# A nanobody against the phenylalanine-rich helix of a DUF1285 protein

A phenylalanine flanked by two others stands out on a short helix of the target, a DUF1285 domain-containing protein from Leptonema illini. The binder was a 116-residue nanobody, and both chains are numbered sequentially here, without an antibody scheme. All structures and changes in binding were computed, and none was checked by experiment.

Target sequence: MSLETITDIHVDERGQWWNATERLIHEGILFFFKSNLYRAADGRFFIRSEFGDRTETGWLRAVRGFPIFADRTLVEPERGVVRLVLDNGLILERRGEQLSVGDADLVWTDLLPSELHPALGERSVPVRLRPGAMSSLAAFLEEDGEHWALNLGGEKQTLAEKIPDFTSDPGR

Starting nanobody: EVQLQASGGGLVQAGGSLRLSCAASRSISTMLSAGWYRQAPGKQRELVASIFSNGSTYYPDSVKGRFAISRDNAENTVYLQMNSLKPEDTAVYYCNTVNMRLNEFWGQGTQVTVSS

Predicted structure:
């Protein structure tokens, strides 16, 4: 049995979550929402969870900024990877080529459908590194011409310059 | 509207255990979450445990492994089992629930005091 609702939940440009005009600050509820967040093929974001014999899907009103953040970065130079500890409870393993750099202090990555629930989600969910996560990464970042690279174990891994895609709302 | 009544607080020695109960006036099985918060004097209120409608739980690092939240839907009651208590756990403990429309309901606080 499946129930779908268009909610008043939205994420603003700063990554703050709202229910209509009230900011969501309940740490447990935010963790629950972020750990059950998916993106449909049409680009809309939804929260899905199973409650016994029913499935509930709540469509977010809008997502105008990063819905999920990495709070910490653990650098493993001998393995040539970094590990991102997300605020949705996941830990991601990334090479520099899987990280993207943008305007001033923006480093982000895609949370891939294959890293989400196997039967849900058809598009990636964008994840931004918080300043604390950046601090651990910064010691391994180098400018390489007009690009940024991670130097892990002596190998340069060039960061992507991909632009995050938040807009899938019908407001264009 | 949900009315919540927390109980089970008291004085306990460090290393000891305590179980808090939060009785709800309505079915808690229809709530998005139930949880426990605590507030020590001069500090901000902090979450210590949440249990969600799908049965999953959340704990911050400060209590993970020591505290366990559970619920009994038949009795409309949420429990917090607190083990290996430390003086730093001394606080007023509050239970809350959040419904599917994200309205929050809070219980009265119950004092927990952990002596050294």
């Amino acid at each position: 049995m499946s129930l779908e609702t268009i909610t008043d939940i939205h994420v603003d440009e700063r990554g703050q979550w709202w229910n209509a005009t009230e900011r969501l600050i309940h740490e447990g509820i935010l963790f629950f929402f972020k750990s059950n967040l998916y993106r449909a093929a049409d680009g809309r974001f939804f929260i899905r969870s199973e409650f016994g014999d029913r499935t509930e899907t709540g469509w977010l009103r809008a997502v105008r900024g990063f819905p999920i953040f990495a709070d910490r970065t653990l650098v493993e130079p001998e393995r040539g990877v970094v590990r991102l500890v997300l605020d949705n409870g996941l830990i991601l393993e990334r090479r520099g080529e899987q990280l993207s750099v943008g305007d001033a202090d923006l480093v982000w990555t895609d949370l891939l459908p294959s890293e989400l629930h196997p039967a849900l989600g058809e598009r990636s969910v964008p994840v931004r590194l918080r300043p604390g996560a950046m601090s651990s990464l910064a010691a391994f970042l180098e400018e390489d011409g007009e690009h940024w690279a991670l130097n892990l174990g002596g190998e340069k891994q060039t960061l992507a310059e991909k632009i995050p895609d938040f807009t899938s709302d019908p407001g264009r | 509207e949900v009315q919540l009544q927390a109980s089970g607080g008291g004085l306990v020695q460090a290393g000891g255990s305590l179980r808090l109960s939060c009785a709800a006036s309505r079915s808690i099985s229809t709530m998005l979450s139930a949880g426990w918060y605590r507030q020590a004097p001069g500090k901000q209120r902090e979450l210590v445990a949440s249990i969600f409608s799908n049965g999953s739980t959340y704990y911050p690092d400060s209590v993970k492994g020591r505290f366990a939240i559970s619920r009994d839907n038949a009795e409309n009651t949420v429990y917090l089992q607190m083990n290996s208590l430390k003086p730093e756990d001394t606080a007023v403990y509050y239970c809350n629930t959040v419904n599917m429309r994200l309205n929050e309901f809070w219980g009265q606080g119950t004092q927990v005091t952990v002596s050294s």

The starting nanobody, the first running best, had no reliably modelled position on the target.

## The binder's CDR2 and CDR3 loops

The first design combined S53I and N54R in CDR2 with L102V in CDR3, and predicted affinity fell. Neither it nor its parent docked convincingly, so contacts could not explain the decline.

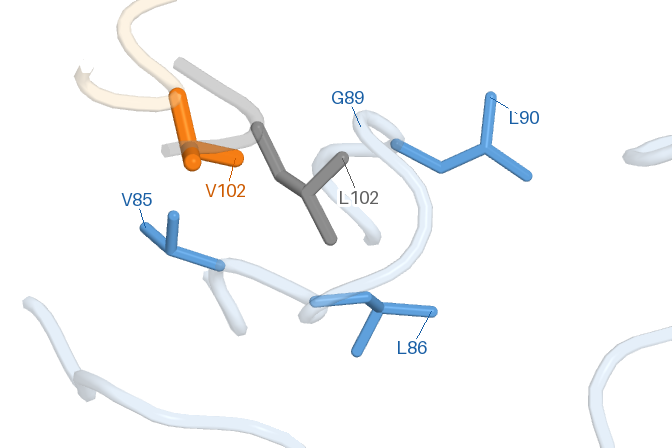
L102V near target Val85, Leu86, Gly89 and Leu90, with the old binder laid onto the new pose, the old side chain gray, the new one orange and target residues blue. Throughout, dashed lines are the polar contacts of just the one model drawn; the discussion ignores those that don't recur across predictions.

Predicted affinity fell with F52Y, V98T and R101Y. These added hydroxyl groups and removed a positive charge, but the placement stayed uncertain and no replacement could be singled out.

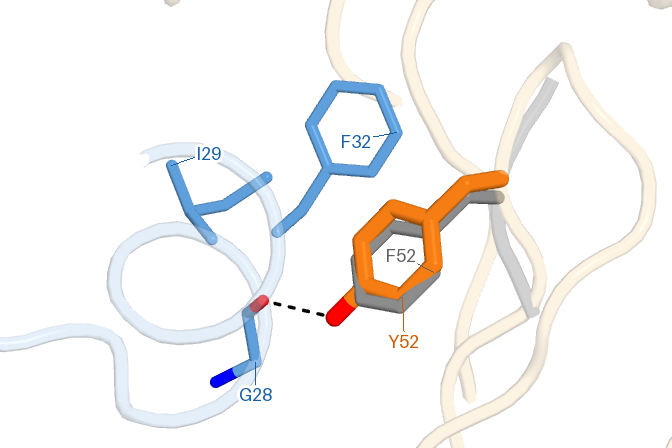
F52Y with target Gly28, Ile29 and Phe32.

With F52T alone, predicted affinity fell. Exchanging a broad aromatic ring for a small polar group may have cost useful surface, though there was no dependable complex to show it.

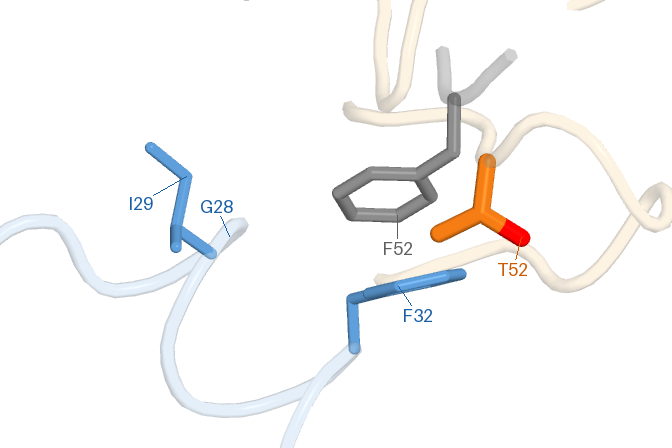
F52T with target Gly28, Ile29 and Phe32.

N54L, Y58K and V98R together lowered predicted affinity. The binder gained positive charge and lost a ring, and still found no settled position.

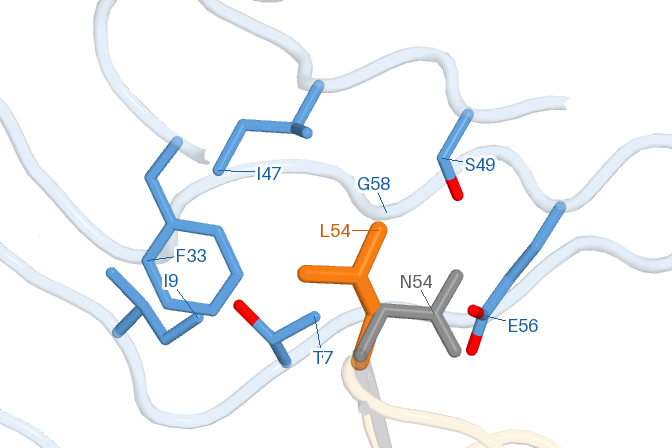
N54L near target Ile9, Phe33, Ser49 and Glu56, with the old binder laid onto the new pose.

Under Y58H, predicted affinity also fell. Histidine offers a smaller, more polar ring than tyrosine, but the docking was too doubtful to say whether that mattered. The starting sequence remained the running best.

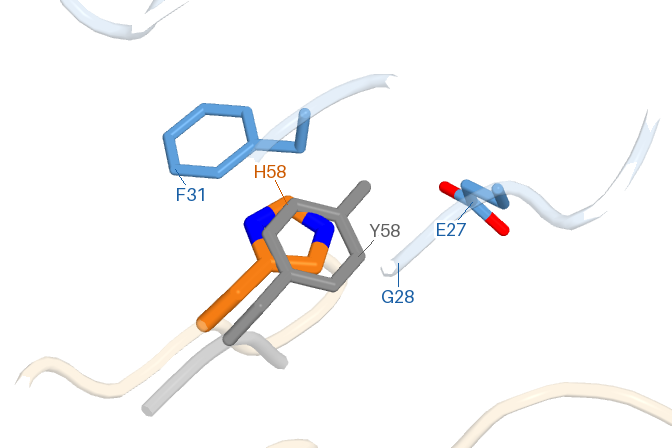
Y58H with target Glu27, Gly28 and Phe31.

## CDR2 along the target helix

The next design carried S56Q, and predicted affinity rose sharply. Where the serine version had no trustworthy placement, binder Gln56 hydrogen-bonded to Ser35 and Asn36 on the target helix. Glutamine reaches farther than serine, and its amide can both donate and accept hydrogen bonds, which probably helped anchor the loop to this polar patch. This became the running best.

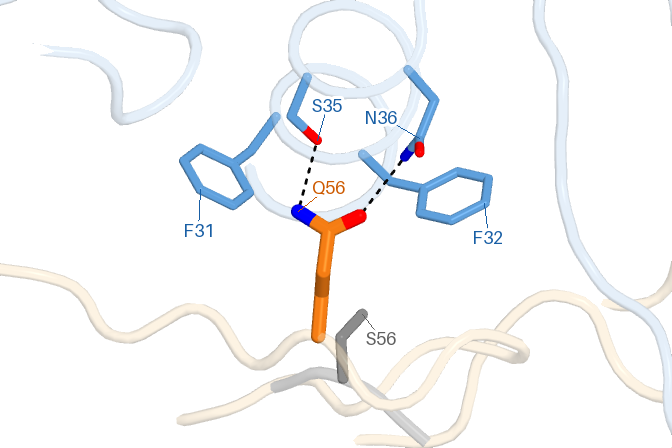
S56Q with target Phe31, Phe32, Ser35 and Asn36.

When F52Y was made on that background, predicted affinity rose. Binder Phe52 had rested against target Gly28, Ile29 and Phe32. The tyrosine lay against Gly28, Phe31 and Phe32 and hydrogen-bonded to the backbone of Gly28, where the absence of a side chain leaves room for a ring to approach.

Elsewhere, binder Tyr37 bonded to the same glycine backbone, binder Asn54 bonded to target Ser49, and binder Leu32 met target Phe51, while binder Tyr58 let go of target Glu27. The gain may therefore have reflected a wider resettling. The running best now held S56Q and F52Y.

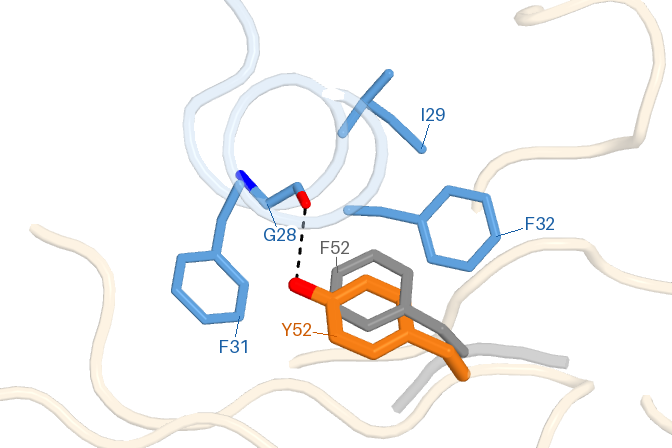
F52Y with target Gly28, Ile29, Phe31 and Phe32.

## Between the helix and the neighbouring strand

Y52S, S53M and N54Y came as a set, and predicted affinity fell steeply. In the running best, binder Tyr52 had covered the helix, while Ser53 touched Phe51 and Asn54 bonded to Ser49 on a target strand. With this stretch rewritten, the complex could no longer be modelled reliably, and the loss could not be divided among the replacements.

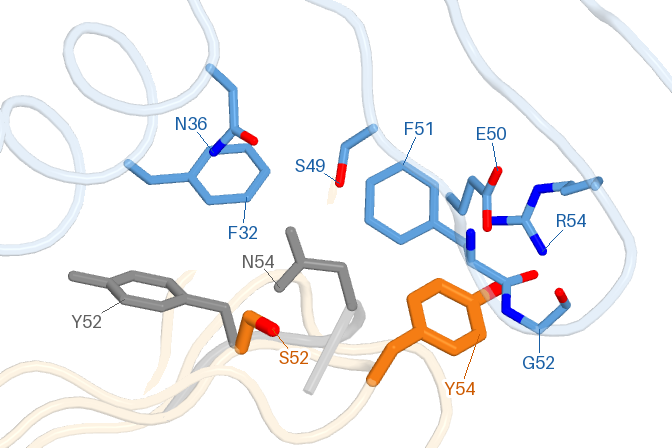
N54Y and Y52S near target Phe32, Asn36, Ser49 and Phe51, with the variant laid onto the earlier design's pose.

N54K by itself caused a large fall in predicted affinity and left the docking uncertain. Binder Asn54 had offered target Ser49 a compact, neutral hydrogen-bonding partner. A long, charged lysine was presumably a poor fit for that space.

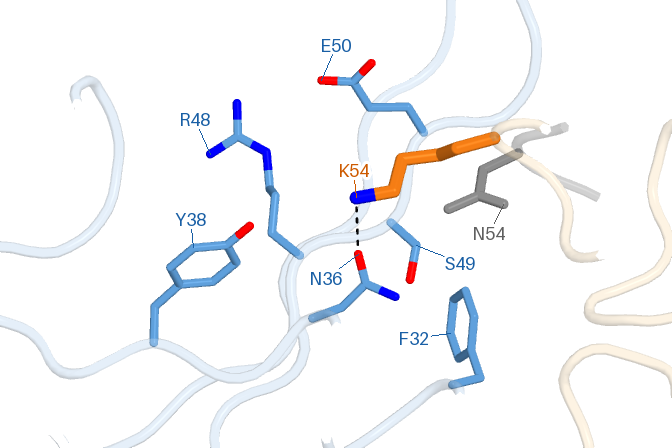
N54K with target Phe32, Asn36, Arg48, Ser49 and Glu50.

Predicted affinity fell heavily for the design with L32Y, Y52L and L102I. Binder Leu32, in CDR1, had nestled against target Ile29, Phe32 and Phe51, and binder Leu102 against target Asn19 and Phe33. Reshaping both while removing the ring at binder position 52 left no credible complex. Any of these changes could have spoiled the fit.

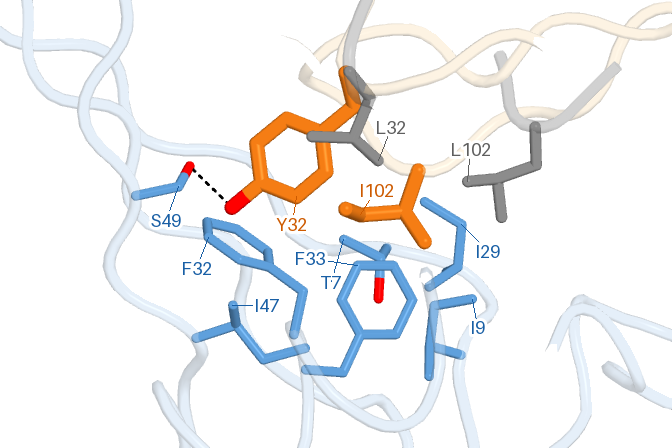
L32Y and L102I with target Ile9, Ile29, Phe32, Phe33 and Ser49.

For Y52L, N54I and V98A, predicted affinity fell. Binder Leu52 touched only target Gly28, giving up the backbone bond and the phenylalanines. Binder Ile54 could not bond to target Ser49, and binder Ala98 no longer reached target His26 and Ile29 as valine had. The nanobody shifted, bringing its Thr30 against target Arg54 and its Ser50 into a bond with target His26, but these additions apparently did not compensate.

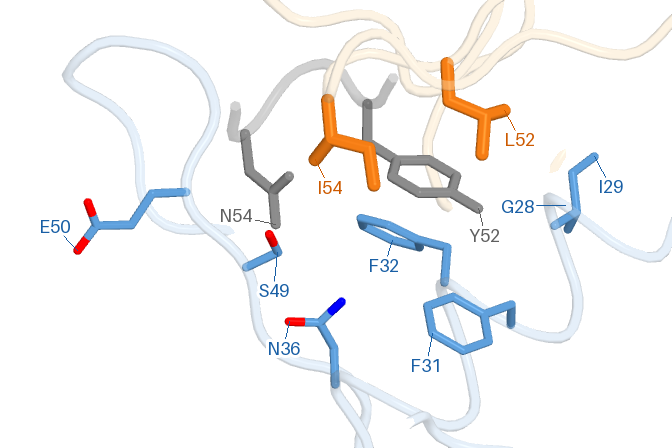
Y52L and N54I with target Gly28, Phe31, Phe32, Asn36 and Ser49.

## The flanks and centre of the aromatic patch

L102V was then tested alone, and predicted affinity fell a long way. Binder Leu102 had spanned target Asn19 and Phe33, whereas the shorter valine kept only Phe33. Other contacts moved too: binder Asn54 traded target Ser49 for Asn36, and binder Leu32 traded target Phe51 for Phe33. Leucine's reach seems to have helped set the whole interface.

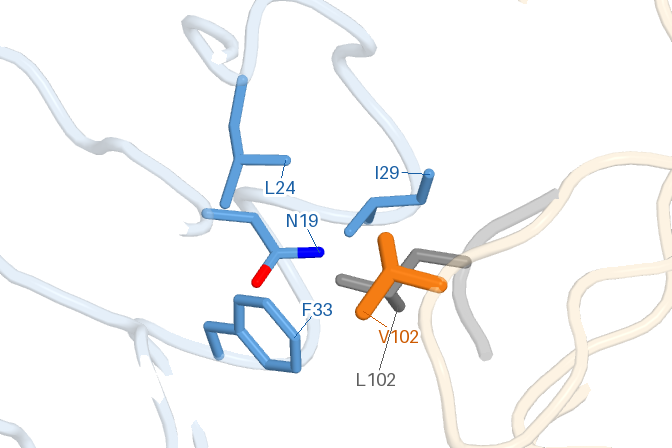
L102V with target Asn19, Leu24, Ile29 and Phe33.

With Y58V, the fall in predicted affinity was large. Binder Tyr58 had leaned on target Phe31, and with valine there the placement became unreliable. Taken with the earlier histidine result, this suggested that the position needed a large aromatic surface.

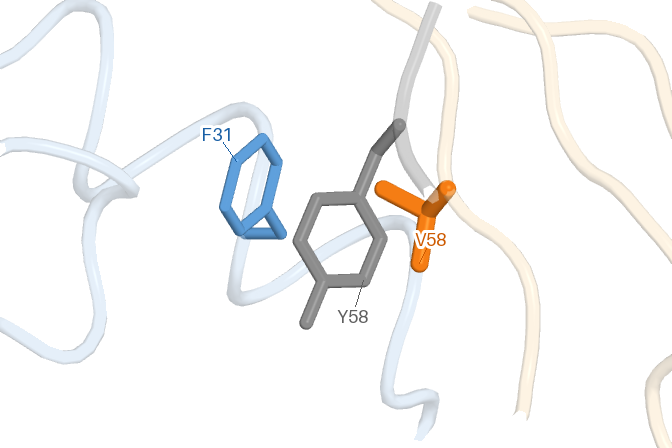
Y58V with target Phe31.

Y52F, S53A and Q56S together sent predicted affinity far down. Binder Phe52 still lay on target Gly28 and Phe32 but lost Phe31 and the backbone bond, and binder Ala53 drifted from target Phe51. Binder Ser56 merely grazed target Phe32, with the bonds to Ser35 and Asn36 gone. Given the earlier gain from S56Q alone, its reversal was the likeliest main cause, although it was not isolated here.

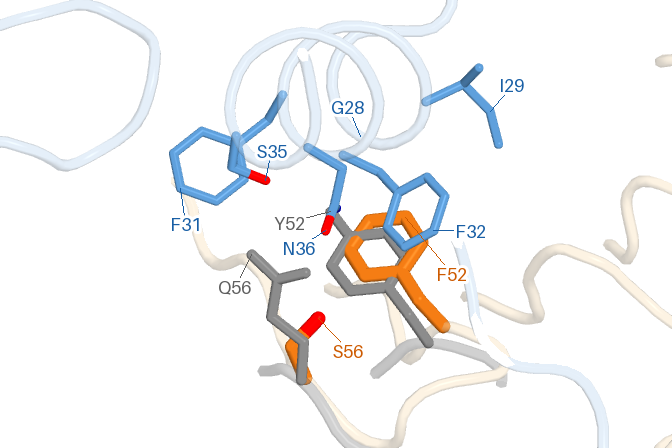
Y52F and Q56S with target Gly28, Phe31, Phe32, Ser35 and Asn36.

Predicted affinity fell markedly with L102F. The new ring kept target Phe33 but touched Ile9 in place of Asn19. Binder Tyr37 lost its bond to target Gly28, and binder Asp61 its salt bridge to target Arg72. Since both a smaller and a larger hydrophobic residue had fared poorly at binder position 102, shape appeared to matter more than bulk.

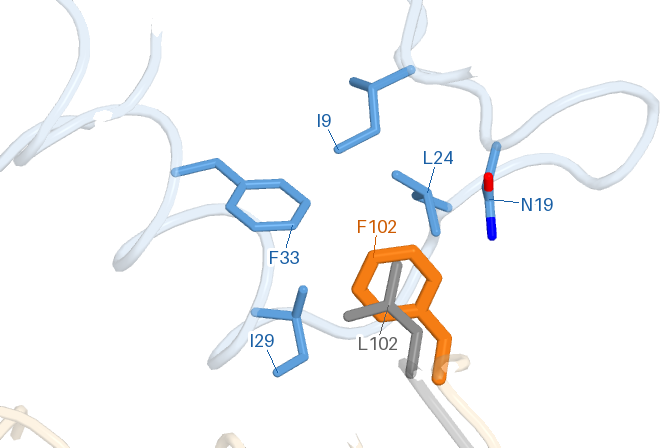
L102F with target Ile9, Asn19, Leu24, Ile29 and Phe33.

A design with A34V, Y52F and S53P followed, and predicted affinity rose. Binder Pro53 pressed against both target Phe32 and Phe51, where serine had touched only Phe51. Proline presents a nonpolar ring and restricts the backbone, and either could have helped. Binder Phe52 retained target Gly28 and Phe32 without the hydrogen bond, while binder position 34 made no lasting target contact before or after.

Binder Leu32 moved from target Phe51 to Phe33, binder Ser33 met target Ile29, and binder Tyr58 returned to target Glu27. The Tyr37 bond and Asp61 salt bridge were lost here too, so neither seemed essential. No single replacement could claim the gain, and all were carried forward.

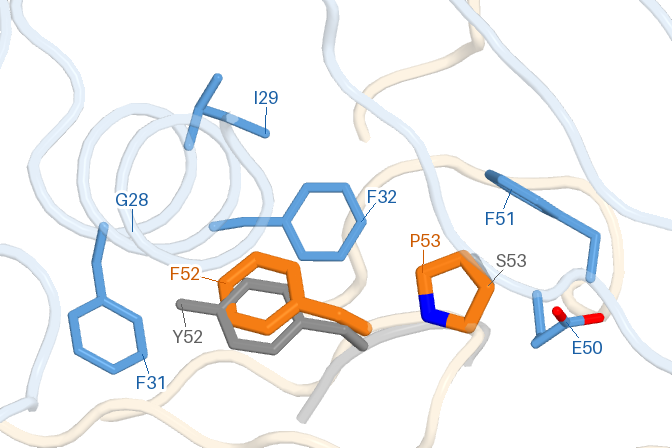
Y52F and S53P with target Gly28, Phe31, Phe32 and Phe51.

## The assembled interface

That design was the best overall, with a confidently modelled interface and a predicted affinity far above the start. It differed from the original by A34V, S53P and S56Q, with position 52 back at phenylalanine.

Final nanobody: EVQLQASGGGLVQAGGSLRLSCAASRSISTMLSVGWYRQAPGKQRELVASIFPNGQTYYPDSVKGRFAISRDNAENTVYLQMNSLKPEDTAVYYCNTVNMRLNEFWGQGTQVTVSS

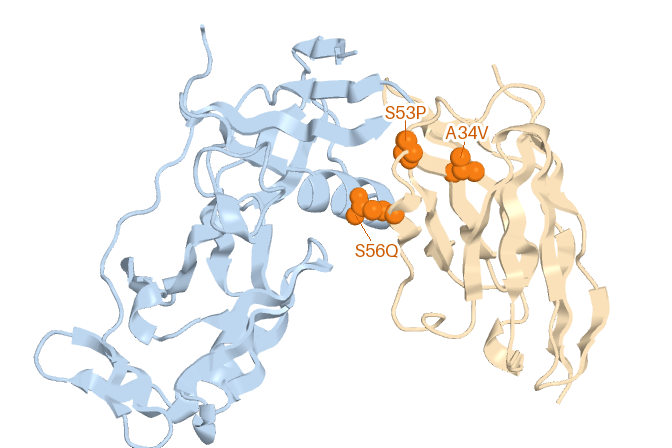
The whole final complex, with the target pale blue, the binder pale orange and side chains that differ from the start as orange spheres.

The predictions favored nonpolar cover for the target helix, with neutral hydrogen-bonding groups along its edge. Around target Phe32, they favored an aromatic ring at binder position 52 lying over target Gly28, with binder Leu32 and Pro53 alongside, though the proline was never tested alone. Binder Val98 and Met100 extended this cover to target Ile29 and Phe51.

The clearest preferences were for glutamine at binder position 56 to reach target Ser35 and Asn36, and asparagine at 54 to pair with target Ser49. Tyrosine was favored at binder position 58 against target Glu27 and Phe31, and leucine at 102 against target Asn19, Leu24 and Phe33. The binder changes to avoid, by these predictions, were a short side chain at 56, lysine at 54, loss of the large ring at 52 or 58, and either shrinking or enlarging Leu102.